# An antibody Fv against the helical face of an SRPBCC family protein

A phenylalanine in the last helix of the target, an SRPBCC family protein from Paracoccaceae, was the landmark of this site. Beside it lay a largely nonpolar helical patch, edged by glutamates and a glycine-rich tail.

Target sequence: MPSPDLAHMTAILAEVPAAFAFALLSEPAFVGGWSLGSMGLTEVAEGVYRGTSLFDGSAAHVDIRPVPALGLIDFGVGTLAARTPRIYIRVTPGPDLGHPEGRCQIALHALRAAGSPDERWARTCITHETEILLIKAQLETAFAGTGG

Starting Fv: VH: DVQLQESGPSLVKPSQTLSLTCSVTGDVRNLYFWSWIRKFPGNRLEYMGYVGNSGLPGYNPSLKSRISITRDTSKNQYYLDLNSVTTEDTATYYCANLYMGYWGQGTLVTVSA VL: DIVLTQSPATLSVTPGNSVSLSCRASQSVSKYLHWYQQKSHESPRLLIKAASERASGIPSRFSGSGSGTDFTLSINSVETEDFGMYFCQQRLDTNLTFGGGTKLEIK

The two are predicted to dock like this:
């Protein structure tokens, strides 16, 4: 039987092209602007970024692994020594899902690690519901600000 | 204020690699993509490609076999390498952050024997 | 590959008259079509973003319209400082292609 508390997904329609959304979501500086568990990413080793958790001020370490052919950005999250690949984003062109040209659908996924306390998992789920709204707003603001 | 400045050779021989540097000064905290654009003698503009601060590039498909755009974020420098040039690559080359509207002044590169 | 076709290639106009420049895309770019002006020996300057929004500092005599595949830049009452090259650019994908340009020159 499926267990509904092993994963969480939220999705949103963004008023930007999929190619722009994917490229920007792959950038650590952009990720550090919406990821509340790992704000303000700086590179501390090749491909490894350190941010600060909004929730307790602790350090969080993130791998960012884009797979352009799939519109997939995979995130390993944890410590400098050990990160778990438990967060990912899928960016799908809007027309591929029957939406108008120039839009894209963004899905933010979390996988629950074994032993994750219920309160921590519940926080992750609600945080992702907030973060998907930040992603949409910041992508649309960045895209609208192009030019000058 | 952000300023971009192109530098590199003004003359390159056919079949060689054209290499240019874009040096950026100012506050770059929210600037993610660094592009190269060229203007041919007939006033046609061609988008060449970009590189993100992560090093992830995207290229114009017509140039994909010959182009490399890279960066050194510690120096705030972005690089264009265009291999196997011909006289048809003679152009004014611009670096830019197009999404935020910053352009360099441009540098003329002539490809000639 | 998104191709932008601008017409006419050259447009001669007497200052004070109005003109329209055309940009046609090979596929829909939604409203993600920008217009640039480039005068001799200058870098391109953004005029219109997202088909119809004037960039900061651009005079109200410039306006843009269109969506999908057909776009128009209008210049009401052309001034002598307006002569030069005009380019459209699409921003639907990350290969930010330009049109071939329209030269606006004094008649």
């Amino acid at each position: 039987m499926p267990s509904p508390d092993l994963a969480h997904m939220t999705a949103i329609l963004a008023e930007v092209p999929a190619a722009f959304a994917f490229a920007l979501l792959s950038e650590p500086a952009f990720v550090g602007g919406w990821s509340l568990g790992s704000m303000g990413l700086t590179e501390v080793a090749e491909g490894v970024y350190r941010g600060t958790s909004l929730f307790d001020g602790s350090a969080a370490h993130v791998d960012i692994r884009p797979v352009p052919a799939l519109g997939l950005i995979d995130f390993g999250v944890g410590t400098l020594a050990a990160r778990t690949p438990r967060i990912y984003i899928r960016v799908t062109p809007g027309p591929d899902l029957g939406h108008p040209e120039g839009r894209c659908q963004i899905a933010l996924h979390a996988l629950r690690a074994a032993g994750s306390p219920d309160e921590r998992w519940a926080r992750t789920c609600i945080t992702h519901e907030t973060e998907i709204l930040l992603i949409k707003a910041q992508l649309e603001t960045a895209f609208a600000g192009t030019g000058g | 204020d952000v300023q971009l400045q192109e530098s590199g050779p003004s003359l390159v021989k056919p079949s060689q690699t054209l290499s240019l540097t874009c040096s950026v000064t100012g506050d770059v905290r929210n600037l993610y993509f660094w592009s190269w654009i060229r203007k041919f003698p007939g006033n046609r503009l061609e988008y060449m490609g970009y590189v993100g601060n992560s090093g992830l590039p995207g290229y114009n498909p017509s140039l994909k076999s010959r182009i490399s755009i890279t960066r050194d974020t510690s120096k705030n420098q972005y690089y264009l390498d265009l291999n196997s040039v011909t006289t048809e690559d003679t152009a004014t080359y611009y670096c830019a952050n197009l999404y935020m509207g910053y352009w360099g002044q441009g540098t003329l590169v002539t490809v000639s024997a | 590959d998104i191709v932008l076709t601008q017409s006419p290639a050259t447009l001669s106009v007497t200052p004070g008259n109005s003109v329209s420049l055309s940009c046609r895309a090979s596929q829909s770019v939604s409203k993600y079509l920008h217009w640039y002006q480039q005068k001799s020996h200058e870098s391109p300057r953004l005029l219109i973003k997202a088909a119809s929004e004037r960039a900061s500092g651009i005079p109200s005599r410039f306006s843009g319209s269109g969506s999908g595949t057909d776009f128009t830049l209008s210049i009401n009452s052309v001034e002598t400082e307006d002569f030069g090259m005009y380019f459209c650019q699409q921003r639907l994908d990350t290969n930010l292609t330009f049109g071939g340009g329209t030269k606006l020159e004094i008649k």

Structures and outcomes alike came from calculations on the interface, not from experiments. Numbering runs sequentially along each chain and follows no antibody scheme.

## Heavy-chain CDR-H3 and the target's tail

The first step, heavy-chain L98Y, was predicted to bind far worse than the starting design. The leucine had only grazed target G147, and the tyrosine variant could not be placed reliably. The base of the loop may have lacked room for a ring.

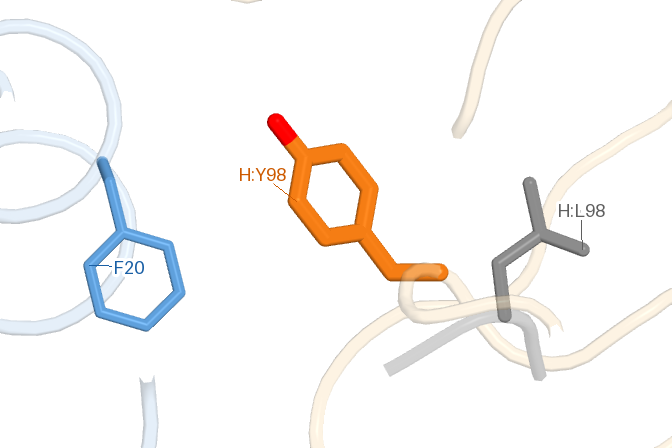
Heavy-chain L98Y laid onto the earlier design's pose near target F20, with the old side chain gray, the new one orange and the target blue. Dashes in these pictures mark polar contacts in a single prediction; the description keeps to bonds found in a majority of the models.

Heavy-chain Y99F reduced predicted binding. The tyrosine had rested against target F20, a contact that phenylalanine could in principle keep, yet the variant had no dependable pose. The hydroxyl seemed to matter, although no hydrogen bond to the target explained why.

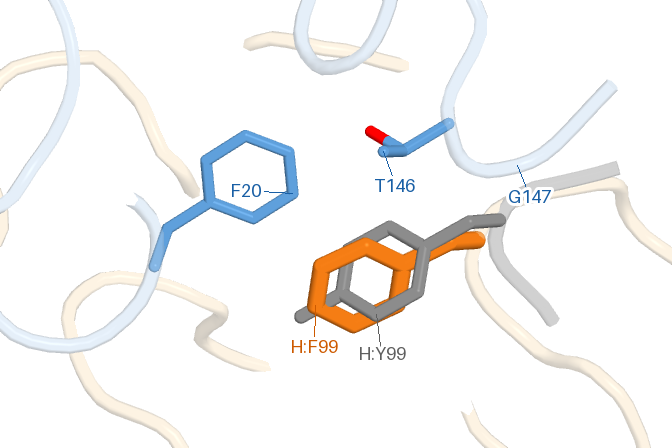
Heavy-chain Y99F with target F20, T146 and G147.

Heavy-chain G101S was predicted to be very harmful. The glycine had brushed G148 at the target's very end, and with serine the binding mode became uncertain. Glycine allows backbone angles that other residues resist, and the loop may have relied on them.

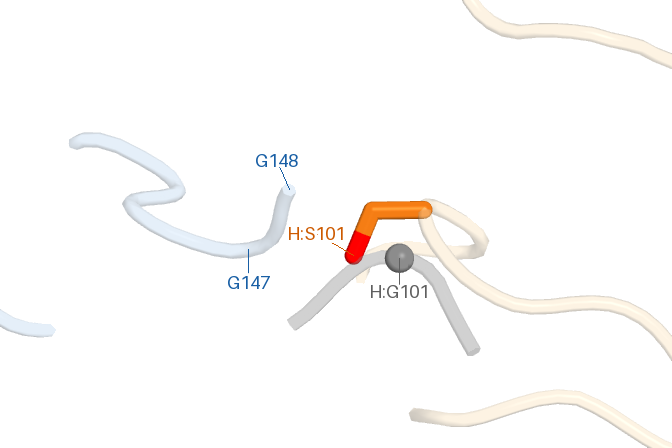
Heavy-chain G101S beside target G147 and G148.

## Light-chain CDR-L1 and the target's loops

With light-chain Y32H, predicted binding fell sharply. The tyrosine had hydrogen-bonded to the backbone of target E15 and G102 while lying against P17, G102 and F143. The histidine variant gave no trustworthy model, plausibly because a shorter, more polar ring could not both reach those backbone groups and cover the nonpolar surface.

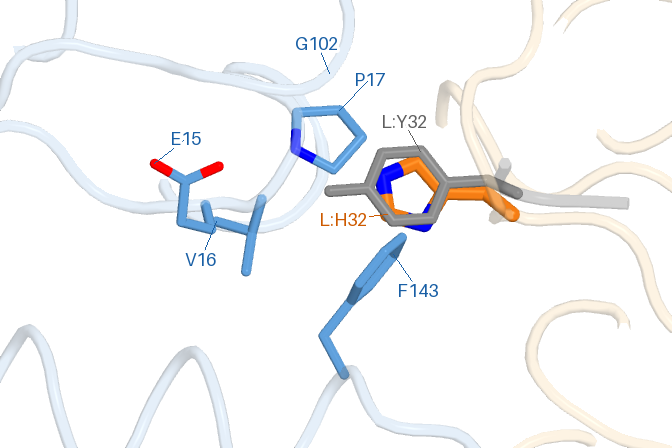
Light-chain Y32H among target E15, V16, P17, G102 and F143.

## The heavy-chain loops over the helices and tail

Heavy-chain Y32N, in CDR-H1, was predicted to bind far worse. The tyrosine had spread across target L24, E27, A29 and F30, whereas the asparagine variant found no clear placement. A small polar amide was probably a poor substitute for a broad ring on this mostly hydrophobic surface.

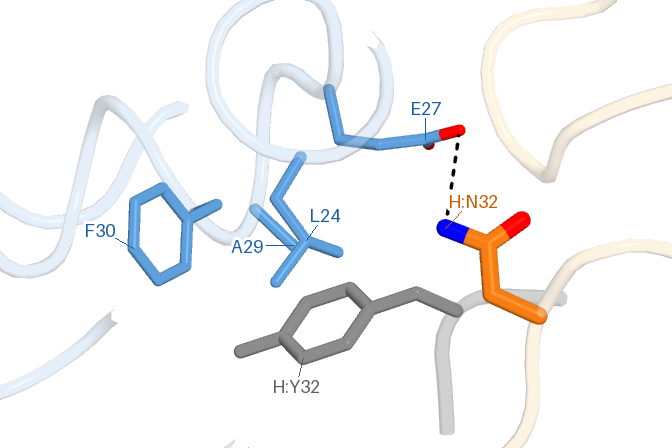
Heavy-chain Y32N with target L24, E27, A29 and F30.

Earlier in the same loop, heavy-chain V28T was predicted to be harmful. The valine had made no lasting contact with the target, and the threonine variant's pose was uncertain, so contacts did not explain the loss.

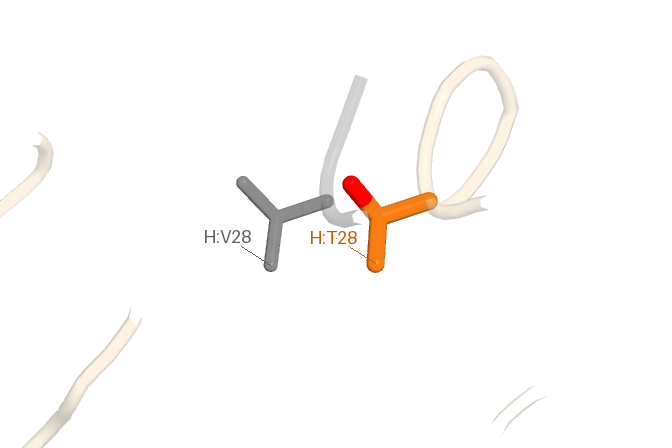
Heavy-chain V28T, with no target residue close enough to be drawn.

Back in CDR-H3, heavy-chain G101F lowered predicted binding. Glycine's faint contact with target G148 gave way to an unresolved pose. Because the much smaller serine had also failed, and more severely, losing glycine's backbone freedom was a likelier cause than bulk alone.

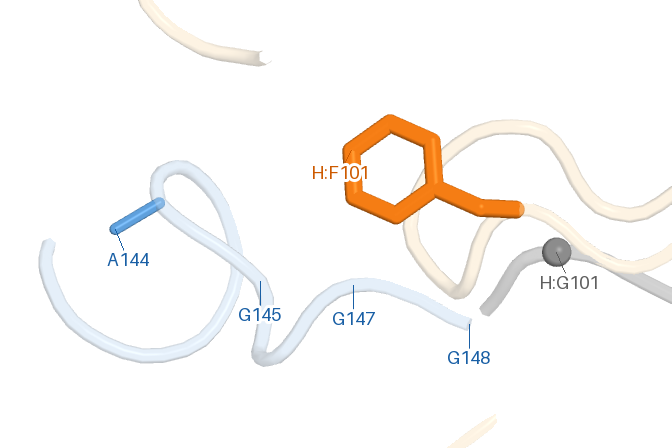
Heavy-chain G101F near target A144, G145, G147 and G148.

Predicted binding was greatly reduced by heavy-chain Y32I. No reliable arrangement replaced the ring's contacts with target L24, E27, A29 and F30. Taken with the asparagine result, this suggested that hydrophobicity was not enough, and that the patch called for the reach and flat face of tyrosine.

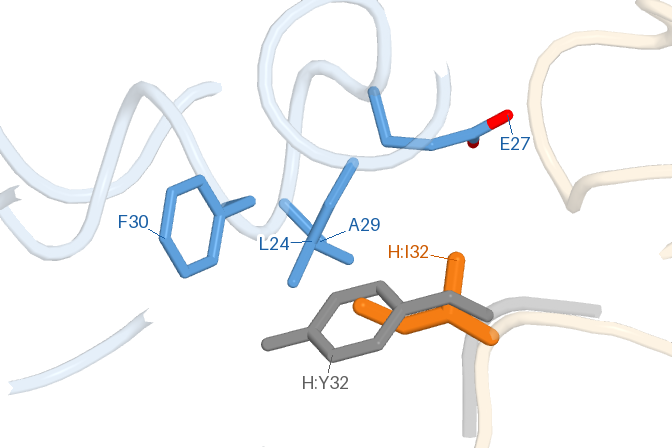
Heavy-chain Y32I with target L24, E27, A29 and F30.

The neighbouring mutation, heavy-chain F33W, was predicted to bind much worse. Phenylalanine had sat against target A23, L24 and E27, but the tryptophan variant could not be positioned with confidence. Its double ring may have been too large for the space against the helix.

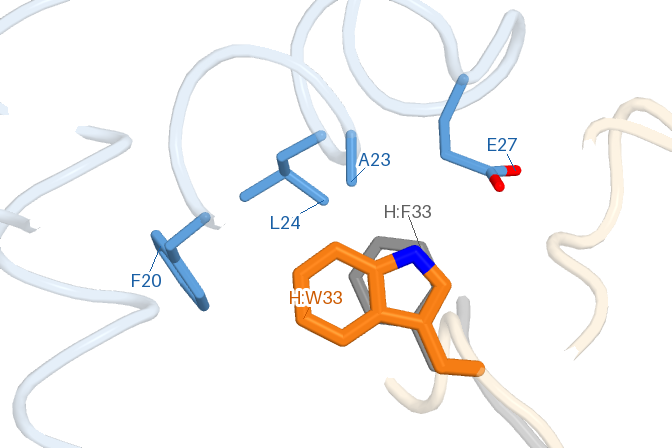
Heavy-chain F33W facing target F20, A23, L24 and E27.

At the same position, heavy-chain F33L was predicted to bind far better, and it replaced the starting design as the best design so far. Leucine kept the contacts with target A23 and L24 and gave up the one with E27. Elsewhere, heavy-chain Y50 came against target A23, while light-chain L92 left target P17.

Leucine thus outranked phenylalanine, which outranked tryptophan. I inferred that a compact aliphatic side chain fitted the alanine and leucine of the helix without crowding the charged glutamate.

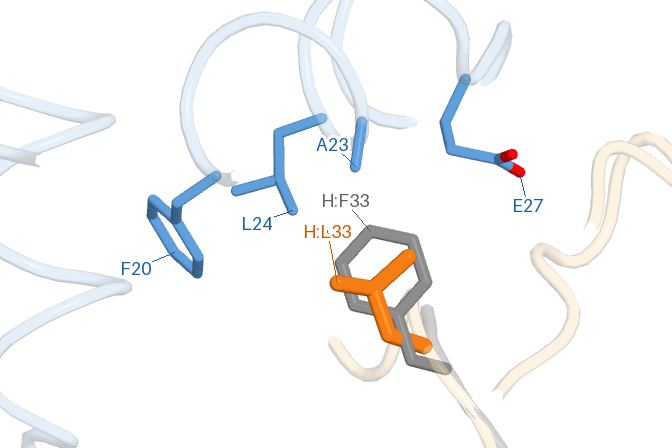
Heavy-chain F33L facing target F20, A23, L24 and E27.

## Heavy-chain CDR-H3 and the target's phenylalanines

On the F33L background, heavy-chain Y99H reduced predicted binding. The tyrosine by now touched both F20 and F143 of the target, and histidine did the same. Light-chain K49 gained contact with target A144, and light-chain L92 lost its contact with target E101. With its partners unchanged, the smaller, more polar imidazole was probably just a poorer match for the phenyl rings.

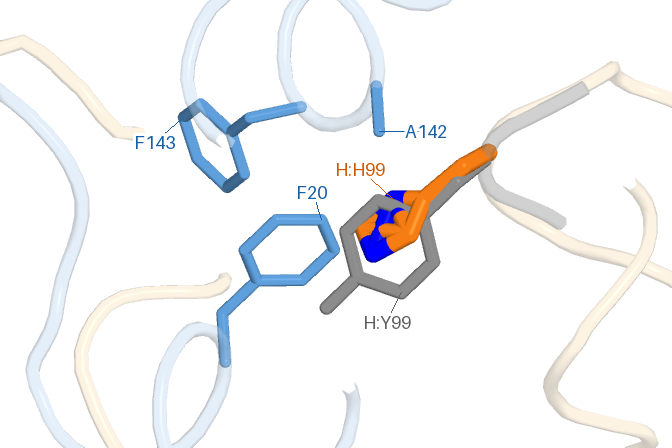
Heavy-chain Y99H with target F20, A142 and F143.

Heavy-chain L98Y, this time combined with F33L, was predicted to be very harmful. Leucine had no persistent target contact here, whereas tyrosine reached F20. Heavy-chain L33 also picked up target E27, and heavy-chain Y99 picked up T146. However, light-chain R91 came off target F143 and light-chain L92 came off E101. The added bulk may have shifted the Fv, buying heavy-chain contacts at the light chain's expense.

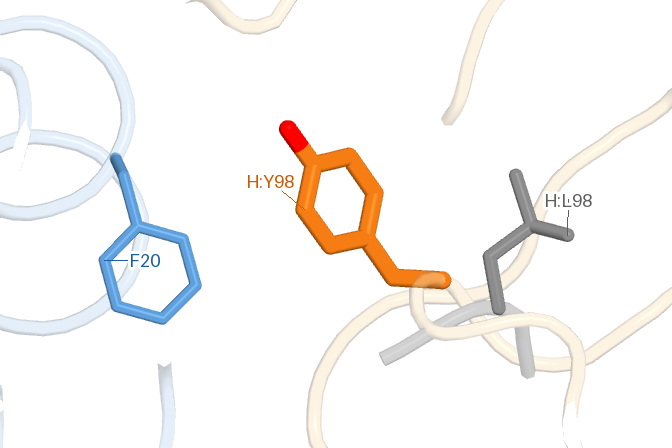
Heavy-chain L98Y beside target F20.

## The edge of heavy-chain CDR-H1

The next step, heavy-chain L31I, improved predicted binding and was carried forward with F33L. Neither leucine nor isoleucine held a steady contact with the target. Light-chain L92 regained target P17, and heavy-chain Y50 lost A23. That exchange did not obviously explain the gain, though a beta-branched residue might have adjusted the loop that presented heavy-chain Y32 and L33.

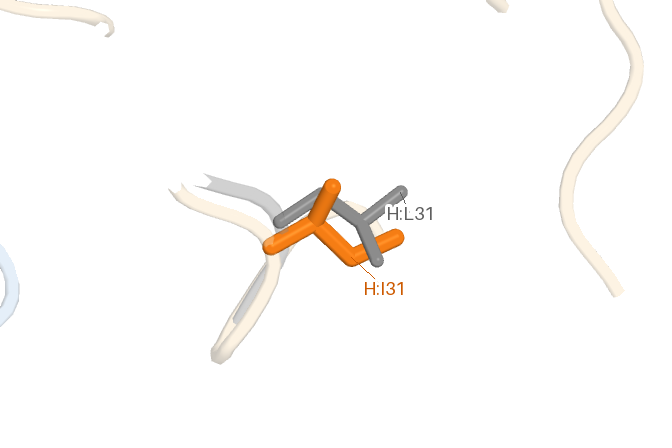
Heavy-chain L31I, with no target residue near enough to be drawn.

## The CDR3 loops around target F143

Added to the best design so far, now carrying L31I and F33L, heavy-chain Y99H was predicted to bind far worse. Histidine kept tyrosine's contacts with target F20 and F143, hydrogen-bonded to the F143 backbone, and formed a main-chain hydrogen bond with the backbone of T146. Heavy-chain Y32 gained target E27 and heavy-chain Y50 gained A23, while light-chain L92 lost P17.

Histidine had therefore lost on both backgrounds. The new hydrogen bonds apparently did not repay the cost of placing a more polar ring against the phenylalanines.

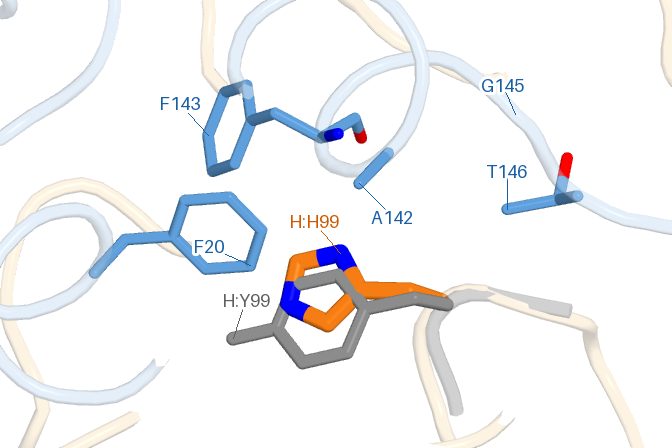
Heavy-chain Y99H with target F20, A142, F143, G145 and T146.

Light-chain R91N, in CDR-L3, strongly reduced predicted binding. Arginine had lain against target F143, and asparagine still touched it while adding a hydrogen bond to its backbone. Arginine's long aliphatic stem and flat, charged head can both engage an aromatic ring, and the short amide presumably offered less.

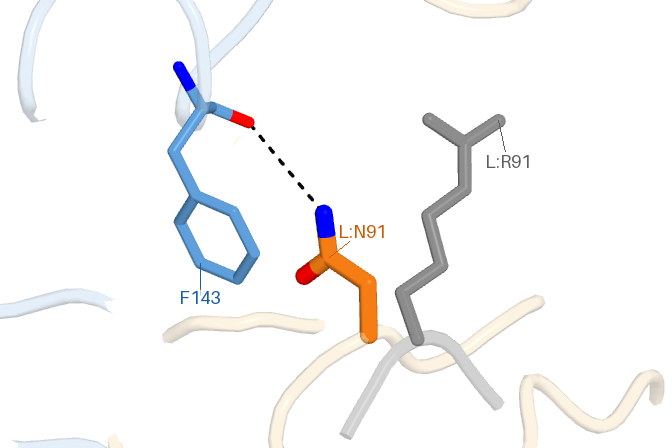
Light-chain R91N against target F143.

## The whole interface

The best design overall carried heavy-chain L31I and F33L. It was predicted to bind far better than the start, and its interface was modelled with confidence.

Final Fv: VH: DVQLQESGPSLVKPSQTLSLTCSVTGDVRNIYLWSWIRKFPGNRLEYMGYVGNSGLPGYNPSLKSRISITRDTSKNQYYLDLNSVTTEDTATYYCANLYMGYWGQGTLVTVSA VL: DIVLTQSPATLSVTPGNSVSLSCRASQSVSKYLHWYQQKSHESPRLLIKAASERASGIPSRFSGSGSGTDFTLSINSVETEDFGMYFCQQRLDTNLTFGGGTKLEIK

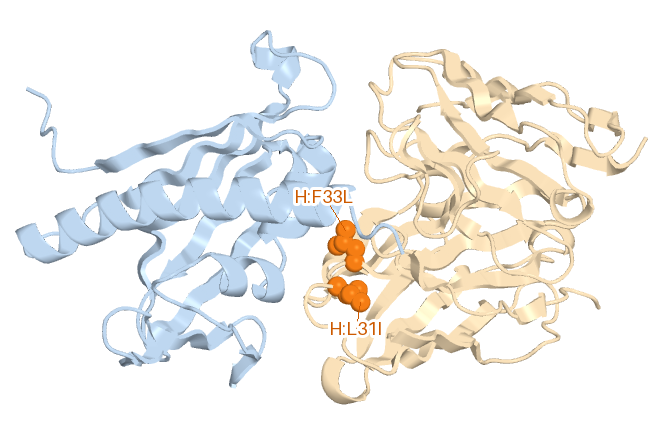
The whole final complex, with the target pale blue, the binder pale orange and the side chains changed by heavy-chain L31I and F33L as orange spheres.

The predictions favored nonpolar side chains of the appropriate size over the target's helices. In the heavy chain, that meant a compact leucine at 33 against target A23 and L24, tyrosine at 32 across L24, A29 and F30, and tyrosine at 99 against F20 and F143. In the light chain, they favored arginine at 91 on target F143, and tyrosine at 32, linking P17 and F143 to the backbone of E15 and G102. Heavy-chain N53 and S54 hydrogen-bonded to target E27 in both the starting and final models, but were never varied.

Behind these contacts, the predictions preferred heavy-chain V28, I31, L98 and G101, possibly for loop shape. They disfavored larger rings at heavy-chain 33, tyrosine at heavy-chain 98, and every replacement tried for the contacting tyrosines. Around target F143 in particular, they argued against trading broad packing for a shorter polar side chain, even one that added a hydrogen bond.